# Tuning a minibinder against a Mesotoga aldolase

The target is 2-deoxyribose-5-phosphate aldolase from Mesotoga.

Target sequence: MEQIDRFSKRFDSTLLKATATVKESEVFIDDSISYGFRAIVVPWYLMDRVVRKVRGTDISAACGAGFPFGFETTETKAYMIRQSLRLGPEVRDIDITANISAMKSGDWDYFEREISYLSGLLKNVICKVIIEVSYLDAVEIEKACSILMKLPHVDFIKTGTGYGSRATTVEDVRIIKRV

Starting binder sequence: MTKEEILEYDKDLPKIFVEPNGAKKKPSKEELIEFYLEVMKEVAGMDKKELEKFKKFLKKNEKFLDKYGSLSLPA

In silico complex, binder last:
Amino acid sequence: MEQIDRFSKRFDSTLLKATATVKESEVFIDDSISYGFRAIVVPWYLMDRVVRKVRGTDISAACGAGFPFGFETTETKAYMIRQSLRLGPEVRDIDITANISAMKSGDWDYFEREISYLSGLLKNVICKVIIEVSYLDAVEIEKACSILMKLPHVDFIKTGTGYGSRATTVEDVRIIKRV
Amino acid sequence: MTKEEILEYDKDLPKIFVEPNGAKKKPSKEELIEFYLEVMKEVAGMDKKELEKFKKFLKKNEKFLDKYGSLSLPA
């Protein structure tokens, strides 16, 4: 199998479907390592297998909290983060799904307090916040991004979960880029 | 690696991760390639020479296109 192109490091390789078997997940991990992707995600109860298989590499075992709708309580998301971090130092990314219900309710204070608290748990780990643009209008995308850009421990804004109401558009990405 | 070492190593990576997929609709491999190329060209400003290299990468590895996750944009 051909070795790593620098473009592989632009992708987080993700297998998050309800029907993913253990065997399918293990094959997916091995293939993802061989291509040298930036991070690997499988169903969360199998992330210990990612941690073990990527040990000694620069590849992240990327875990999540609140996926895919983000409407768990902040304390539940915090528990998921702490349990993920316990898997090992190979967990170098946490993807937090923001509370979509809070954003659609215009409760930007709740949105900000939750992400500020949760990202504060991630001072030593890459923090990606998923805003799920498929449920937001342009004003909401801009508002969410302007808040996130002020939070010192939020490293990346991620457009969606793959479970949103529509595909991400180029215009969605332009709106985020302009902020 | 510490978070700071990771961020320094990836300093050419943008602050945006792009998830192309929505709910139950699964784009074709051709549609995914076109979307990735359009985002890199129009939003990330990737030049024509780099875009050609990226296109070759996507075609070479197309068997993973239906399982690719998020794309990070260059700075």

Every structure and binding outcome here is predicted by computation, and none has been measured.

## P74A

Binder Pro74, in the second strand, rests against target Arg10. What happens if it becomes alanine?

The change is predicted to be strongly advantageous, and this mutant becomes the current lead. Ala74 keeps the contact and adds backbone hydrogen bonding to target Arg10. The likely reason is that alanine has the backbone NH that proline lacks, allowing the chains to pair.

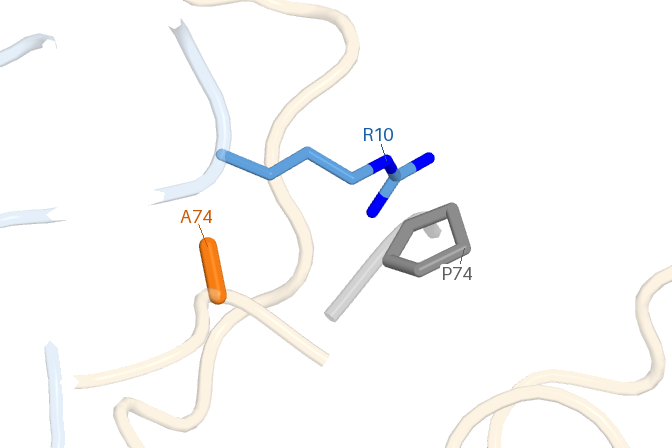
P74A beside target Arg10, with the old binder laid onto the new pose, the old side chain gray, the new one orange and the target blue. Each close-up shows one of several predicted models, with close polar atoms joined by dashes; only those that persist from model to model count as bonds in the text.

## L13F

Binder Leu13 reaches from a loop to target Phe156. How does phenylalanine fare there?

It is predicted to be tolerated, leaving the current lead in place. The new ring meets the same target residue and finds no further partner, so the added bulk seems to offer little.

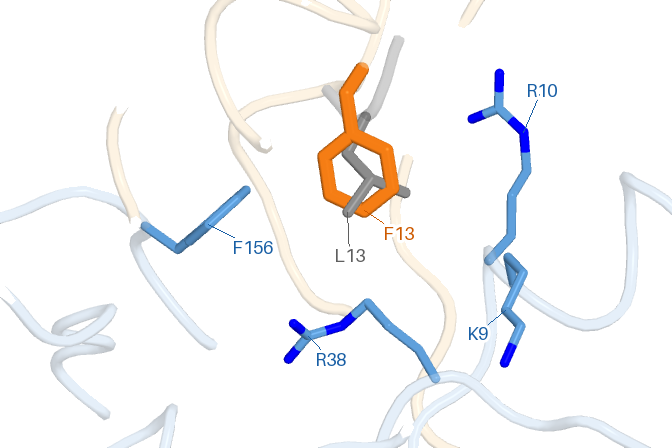
L13F with target Lys9, Arg10, Arg38 and Phe156.

## I6V+F57Y

In the binder's first helix, Ile6 touches target Arg92 and Ile126; in its third, Phe57 touches target Asp5, Phe7, Ser8 and Phe11. What comes of shortening one to valine and making the other tyrosine?

The pair is predicted to be tolerated and is not kept. Binder Tyr57 hydrogen-bonds to target Ser8 but leaves Asp5, while the valine retains only target Ile126. These gains and losses may cancel.

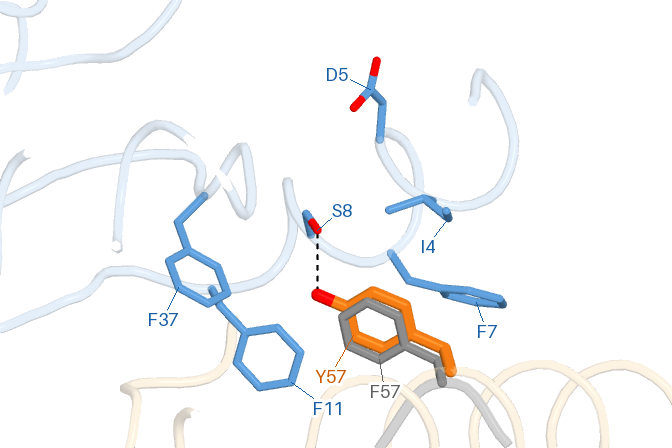
F57Y among target Asp5, Phe7, Ser8 and Phe11.

## V39A+S70R

Binder Val39, in the second helix, grazes target Val170, and binder Ser70, in a loop, grazes target Thr14. What do alanine and arginine do in their places?

The predicted effect is severely damaging, so both are dropped. The alanine has no stable target contact, while the arginine packs and pairs backbones with target Thr14. Elsewhere, binder Pro20 and Ala23 lose backbone bonds to target Thr168 and Gly162, which may outweigh that gain.

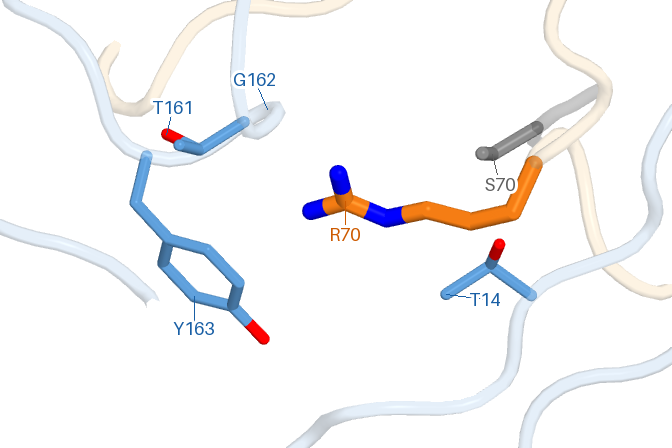
S70R with target Thr14, Thr161, Gly162 and Tyr163.

## D10N+L13F+F57Y

Binder Asp10, in the first helix, has no regular partner. What if it becomes asparagine, together with L13F beside target Phe156 and F57Y beside target Phe7 and Phe11?

This mutant is predicted to be advantageous and becomes the current lead. Binder Asn10 hydrogen-bonds to target Arg10 and lies against Phe156. Binder Phe13 now meets target Arg10, and binder Tyr57 bonds to target Ser8. D10N is the new ingredient, but it is never tried alone, and the benefit may depend on the combination.

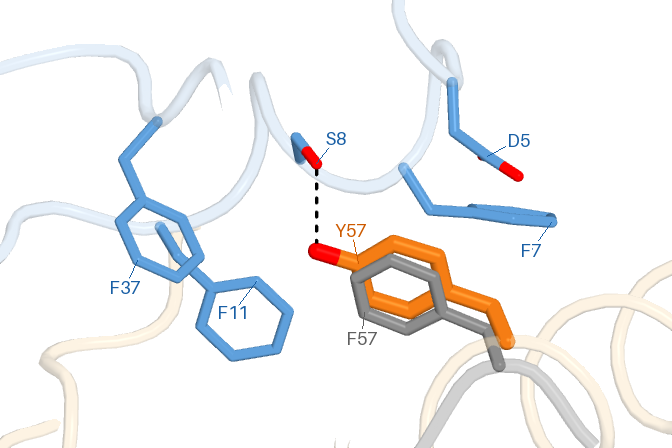
F57Y with target Asp5, Phe7, Ser8, Phe11 and Phe37.

## K3I+N21F

Binder Lys3, in the first helix, forms a salt bridge with target Asp155, bonds to the Lys123 backbone and touches Asn124 and Ile126. Binder loop residue Asn21 brushes target Gly162, Arg166 and Ala167. How do isoleucine and phenylalanine compare?

Together they are predicted to be damaging, and the current lead stands. The isoleucine keeps only target Asn124, and the phenylalanine still makes only glancing contact. Losing lysine's charged, hydrogen-bonding tip is a plausible cause, though the changes are not separated.

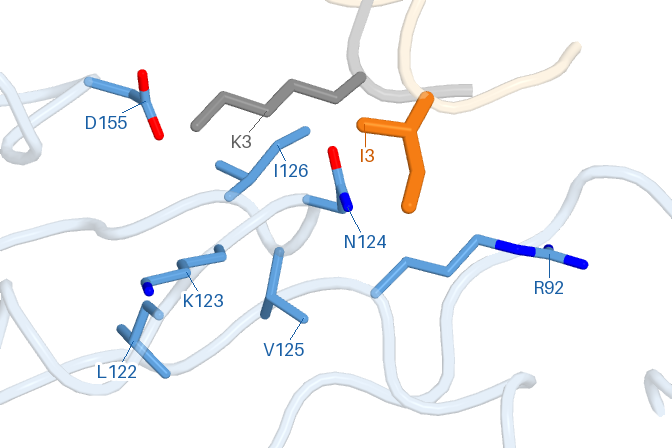
K3I near target Lys123, Asn124, Ile126 and Asp155.

## F13I+E19P

In the binder's loops, Phe13 leans on target Arg10, while binder Glu19 touches target Gly160 and Gly162 and bonds through its backbone to Thr159 and Thr168. What follows from isoleucine and proline here?

Predicted to be very damaging, this mutant is set aside. The isoleucine only skims target Lys9 and Phe156, and the proline keeps just target Gly160. Proline's missing NH and rigid ring probably disrupt the backbone bonding, although the lost aromatic contact may also matter.

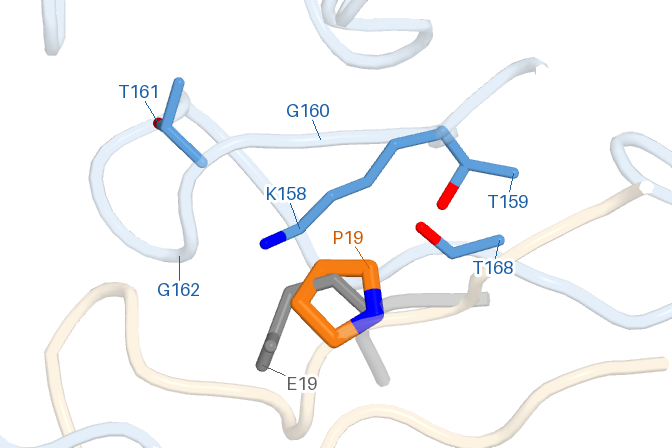
E19P beside target Thr159, Gly160, Gly162 and Thr168.

## A23T+L71N

Binder Ala23 pairs backbones with target Gly162 and Gly164 and touches Tyr163. Binder Leu71 sits against target Phe11, Ser13 and Phe37. How do these loop positions respond to threonine and asparagine?

The changes are predicted to be damaging, and neither is kept. The threonine bonds to target Gly164 but loses Gly162, while the asparagine trades target Phe37 for Asp12. Either a branched residue disturbing the loop pairing or reduced hydrophobic packing could be responsible.

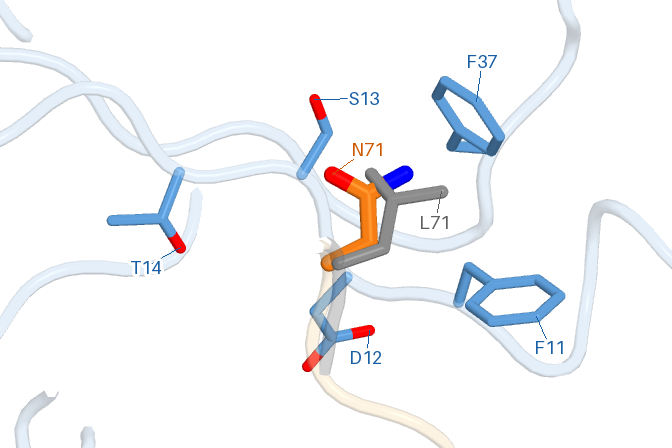
L71N with target Phe11, Asp12, Ser13 and Phe37.

## E19K+A74R

Binder Glu19 uses its backbone to hold target Thr159 and Thr168, as binder Ala74 does with target Arg10. What if both become positively charged?

Both together are predicted to be tolerated, and the current lead is unchanged. The backbone bonds survive, suggesting that they matter more than side-chain identity. The lysine adds target Thr161; the arginine reaches target Phe156 but brings a like charge near Arg10.

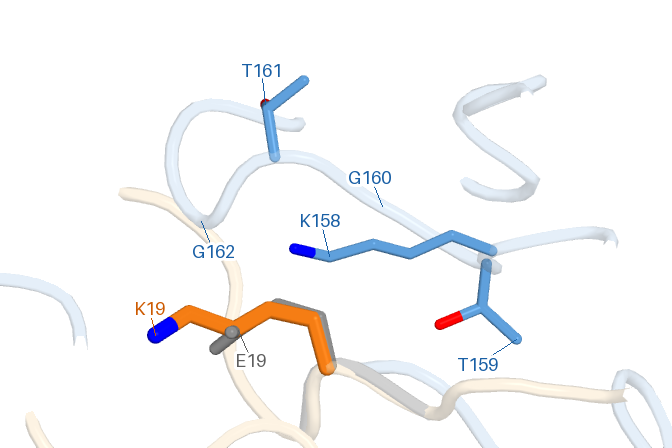
E19K alongside target Lys158 through Gly162.

## I6V+Y9F

In the binder's first helix, Ile6 now touches target Arg38, Ile126 and Phe156. Binder Tyr9 lies against target Arg6, Lys9 and Arg10, hydrogen-bonding to the Arg6 backbone. What does trimming them to valine and phenylalanine do?

The trimming is predicted to be advantageous, and the mutant becomes the current lead. Both residues keep their packing partners, and the bond to target Arg6 disappears with the hydroxyl. The contacts do not explain the gain.

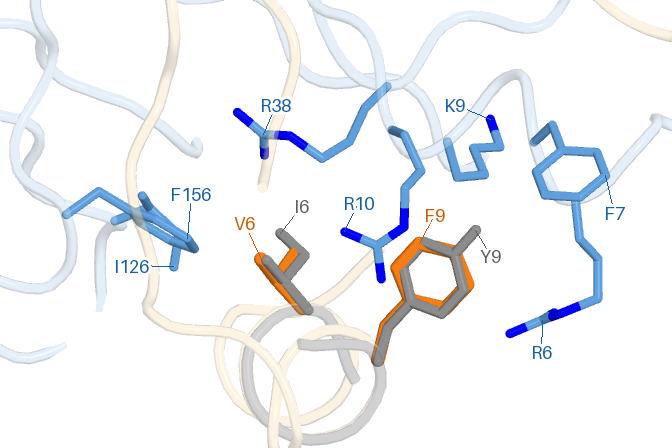
Y9F and I6V with target Arg6, Lys9, Arg10, Arg38, Ile126 and Phe156.

## L58F+K67V

In the third helix, binder Leu58 touches target Phe11, and binder Lys67 forms a salt bridge with target Asp31. How do phenylalanine and valine fare?

They are predicted to be damaging and are discarded. The phenylalanine still meets target Phe11, and the valine exchanges the bridge for target Phe28. Binder Asn61 also loses target Tyr35, and binder Phe64 loses target Phe28 and Asp31, so the helix may sit less snugly.

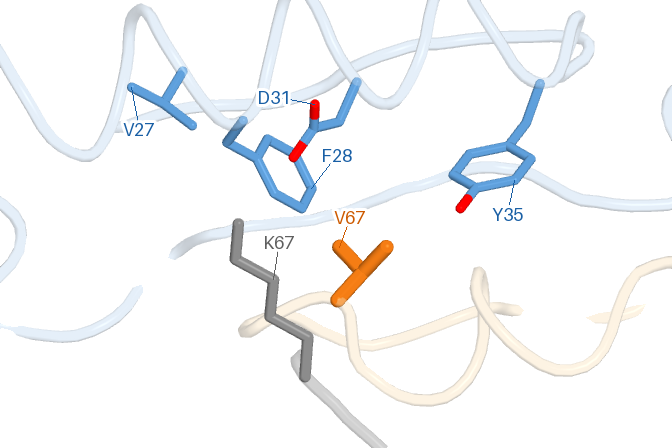
K67V near target Val27, Phe28, Asp31 and Tyr35.

## E38R+K67R+L71K

Binder Glu38, in the second helix, touches target Val170. Binder Lys67 pairs with target Asp31, and binder Leu71 meets target Phe11, Ser13 and Phe37. What happens with two arginines and a lysine?

The trio is predicted to be tolerated but is not carried forward. Binder Arg38 keeps target Val170 while approaching the like-charged Arg174, and binder Arg67 loses the bridge. Binder Lys71 preserves leucine's packing, probably through its long carbon chain, and adds a possibly compensating bond to target Ser13. The bridge therefore seems dispensable here.

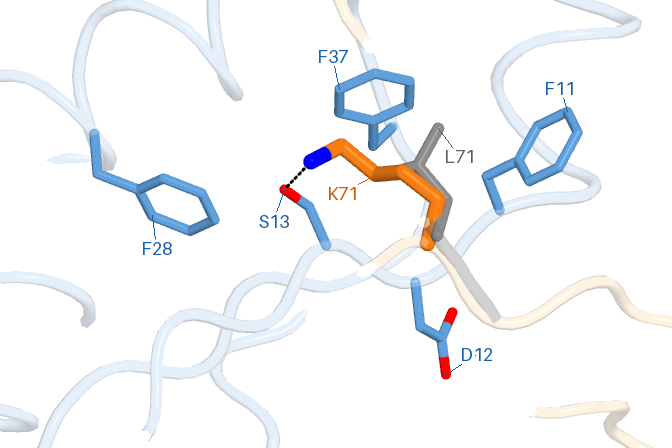
L71K with target Phe11, Ser13 and Phe37.

## M1Y+A23T

At the binder's tip, Met1 touches target Lys9 and Asp58, pairing backbones with the latter. Binder Ala23 bonds to target Gly162 and Gly164. What do tyrosine and threonine bring?

A heavily damaging effect is predicted, so the current lead stays. The tyrosine only grazes target Asp58 and Arg92, and the threonine again loses target Gly162. Binder Val6 and Phe9 shed contacts too, suggesting that the first helix loosens.

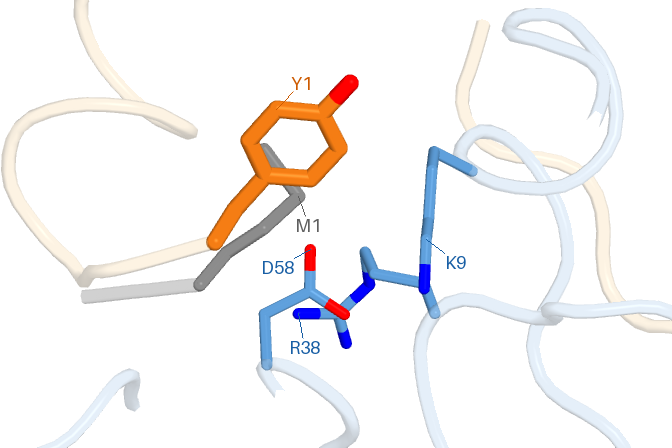
M1Y with target Lys9, Arg38 and Asp58.

## F17M+K53Y+F64M

Binder Phe17, in the first strand, touches target Asp12, Lys128, Phe156 and Lys158 and pairs backbones with Ile157 and Thr159. In the third helix, binder Lys53 touches target Phe7, and binder Phe64 touches target Phe28, Asp31, Tyr35 and Phe37. What if both rings become methionine and the lysine becomes tyrosine?

This mutant is predicted to be tolerated, without replacing the current lead. Binder Met17 keeps every contact, and binder Tyr53 adds target Gln3. Binder Met64 meets target Phe11, Tyr35 and Phe37. Flexible, hydrophobic methionine apparently covers much of what the rings do.

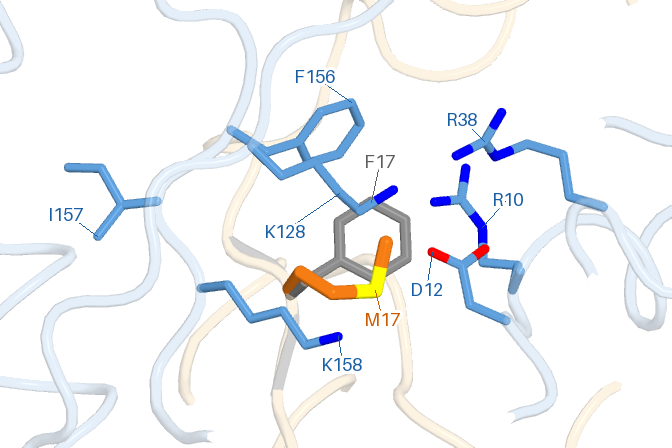
F17M among target Asp12, Lys128, Phe156, Ile157 and Lys158.

## V18L

Binder Val18, in the first strand, fits against target Thr159 and Val173. What difference does leucine make?

The change is predicted to be damaging, and valine stays. Leucine keeps target Val173 but loses Thr159, and binder Pro20 loses its backbone bond to target Thr168. Compact, strand-favoring valine probably positions the following loop better.

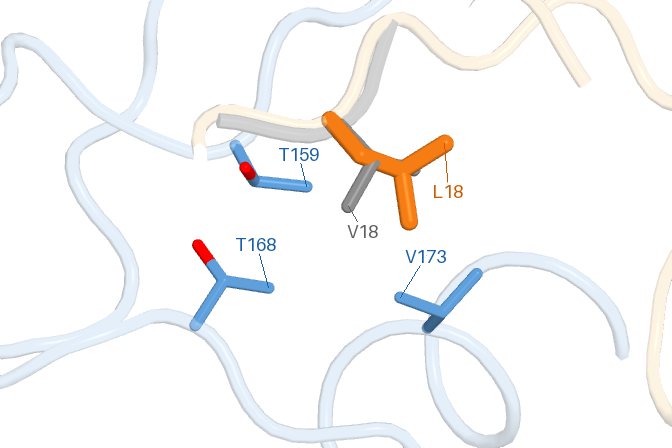
V18L with target Thr159, Thr168 and Val173.

## I6V+Y9F+D10N+L13F+F57Y+P74A

The best design overall carries these six changes. Relative to the start they are predicted to be strongly advantageous, and the interface is modelled with confidence.

Final binder sequence: MTKEEVLEFNKDFPKIFVEPNGAKKKPSKEELIEFYLEVMKEVAGMDKKELEKFKKYLKKNEKFLDKYGSLSLAA

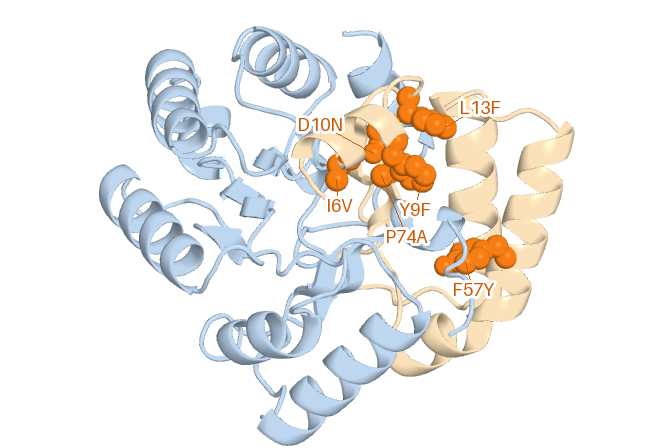
The final complex, with the target pale blue, the binder pale orange and side chains that differ from the start as orange spheres.

The predictions favor a binder that pairs backbones with this target. Binder residues 15 to 23 follow the target's strand and loop from Ile157 to Thr168, and binder position 74 bonds to target Arg10. Binder positions 19 and 74 accept charged side chains, but designs with proline at either fare much worse. Compact residues appear preferable nearby, with valine at 18 and probably alanine at 23.

Hydrophobic packing appears to carry much of the rest. Binder Phe54, Tyr57 and Leu58 cover target Phe7 and Phe11. Binder positions 17 and 64 accept phenylalanine or methionine, and 71 seems to need a substantial carbon chain. Around target Arg10 and Phe156, the favored binder combination is Val6, Phe9, Asn10 and Phe13.

The predictions also favor keeping binder Met1 and the salt bridge from binder Lys3 to target Asp155, and avoiding V39A+S70R and L58F+K67V. These lessons come from combined changes, so each residue's share remains uncertain.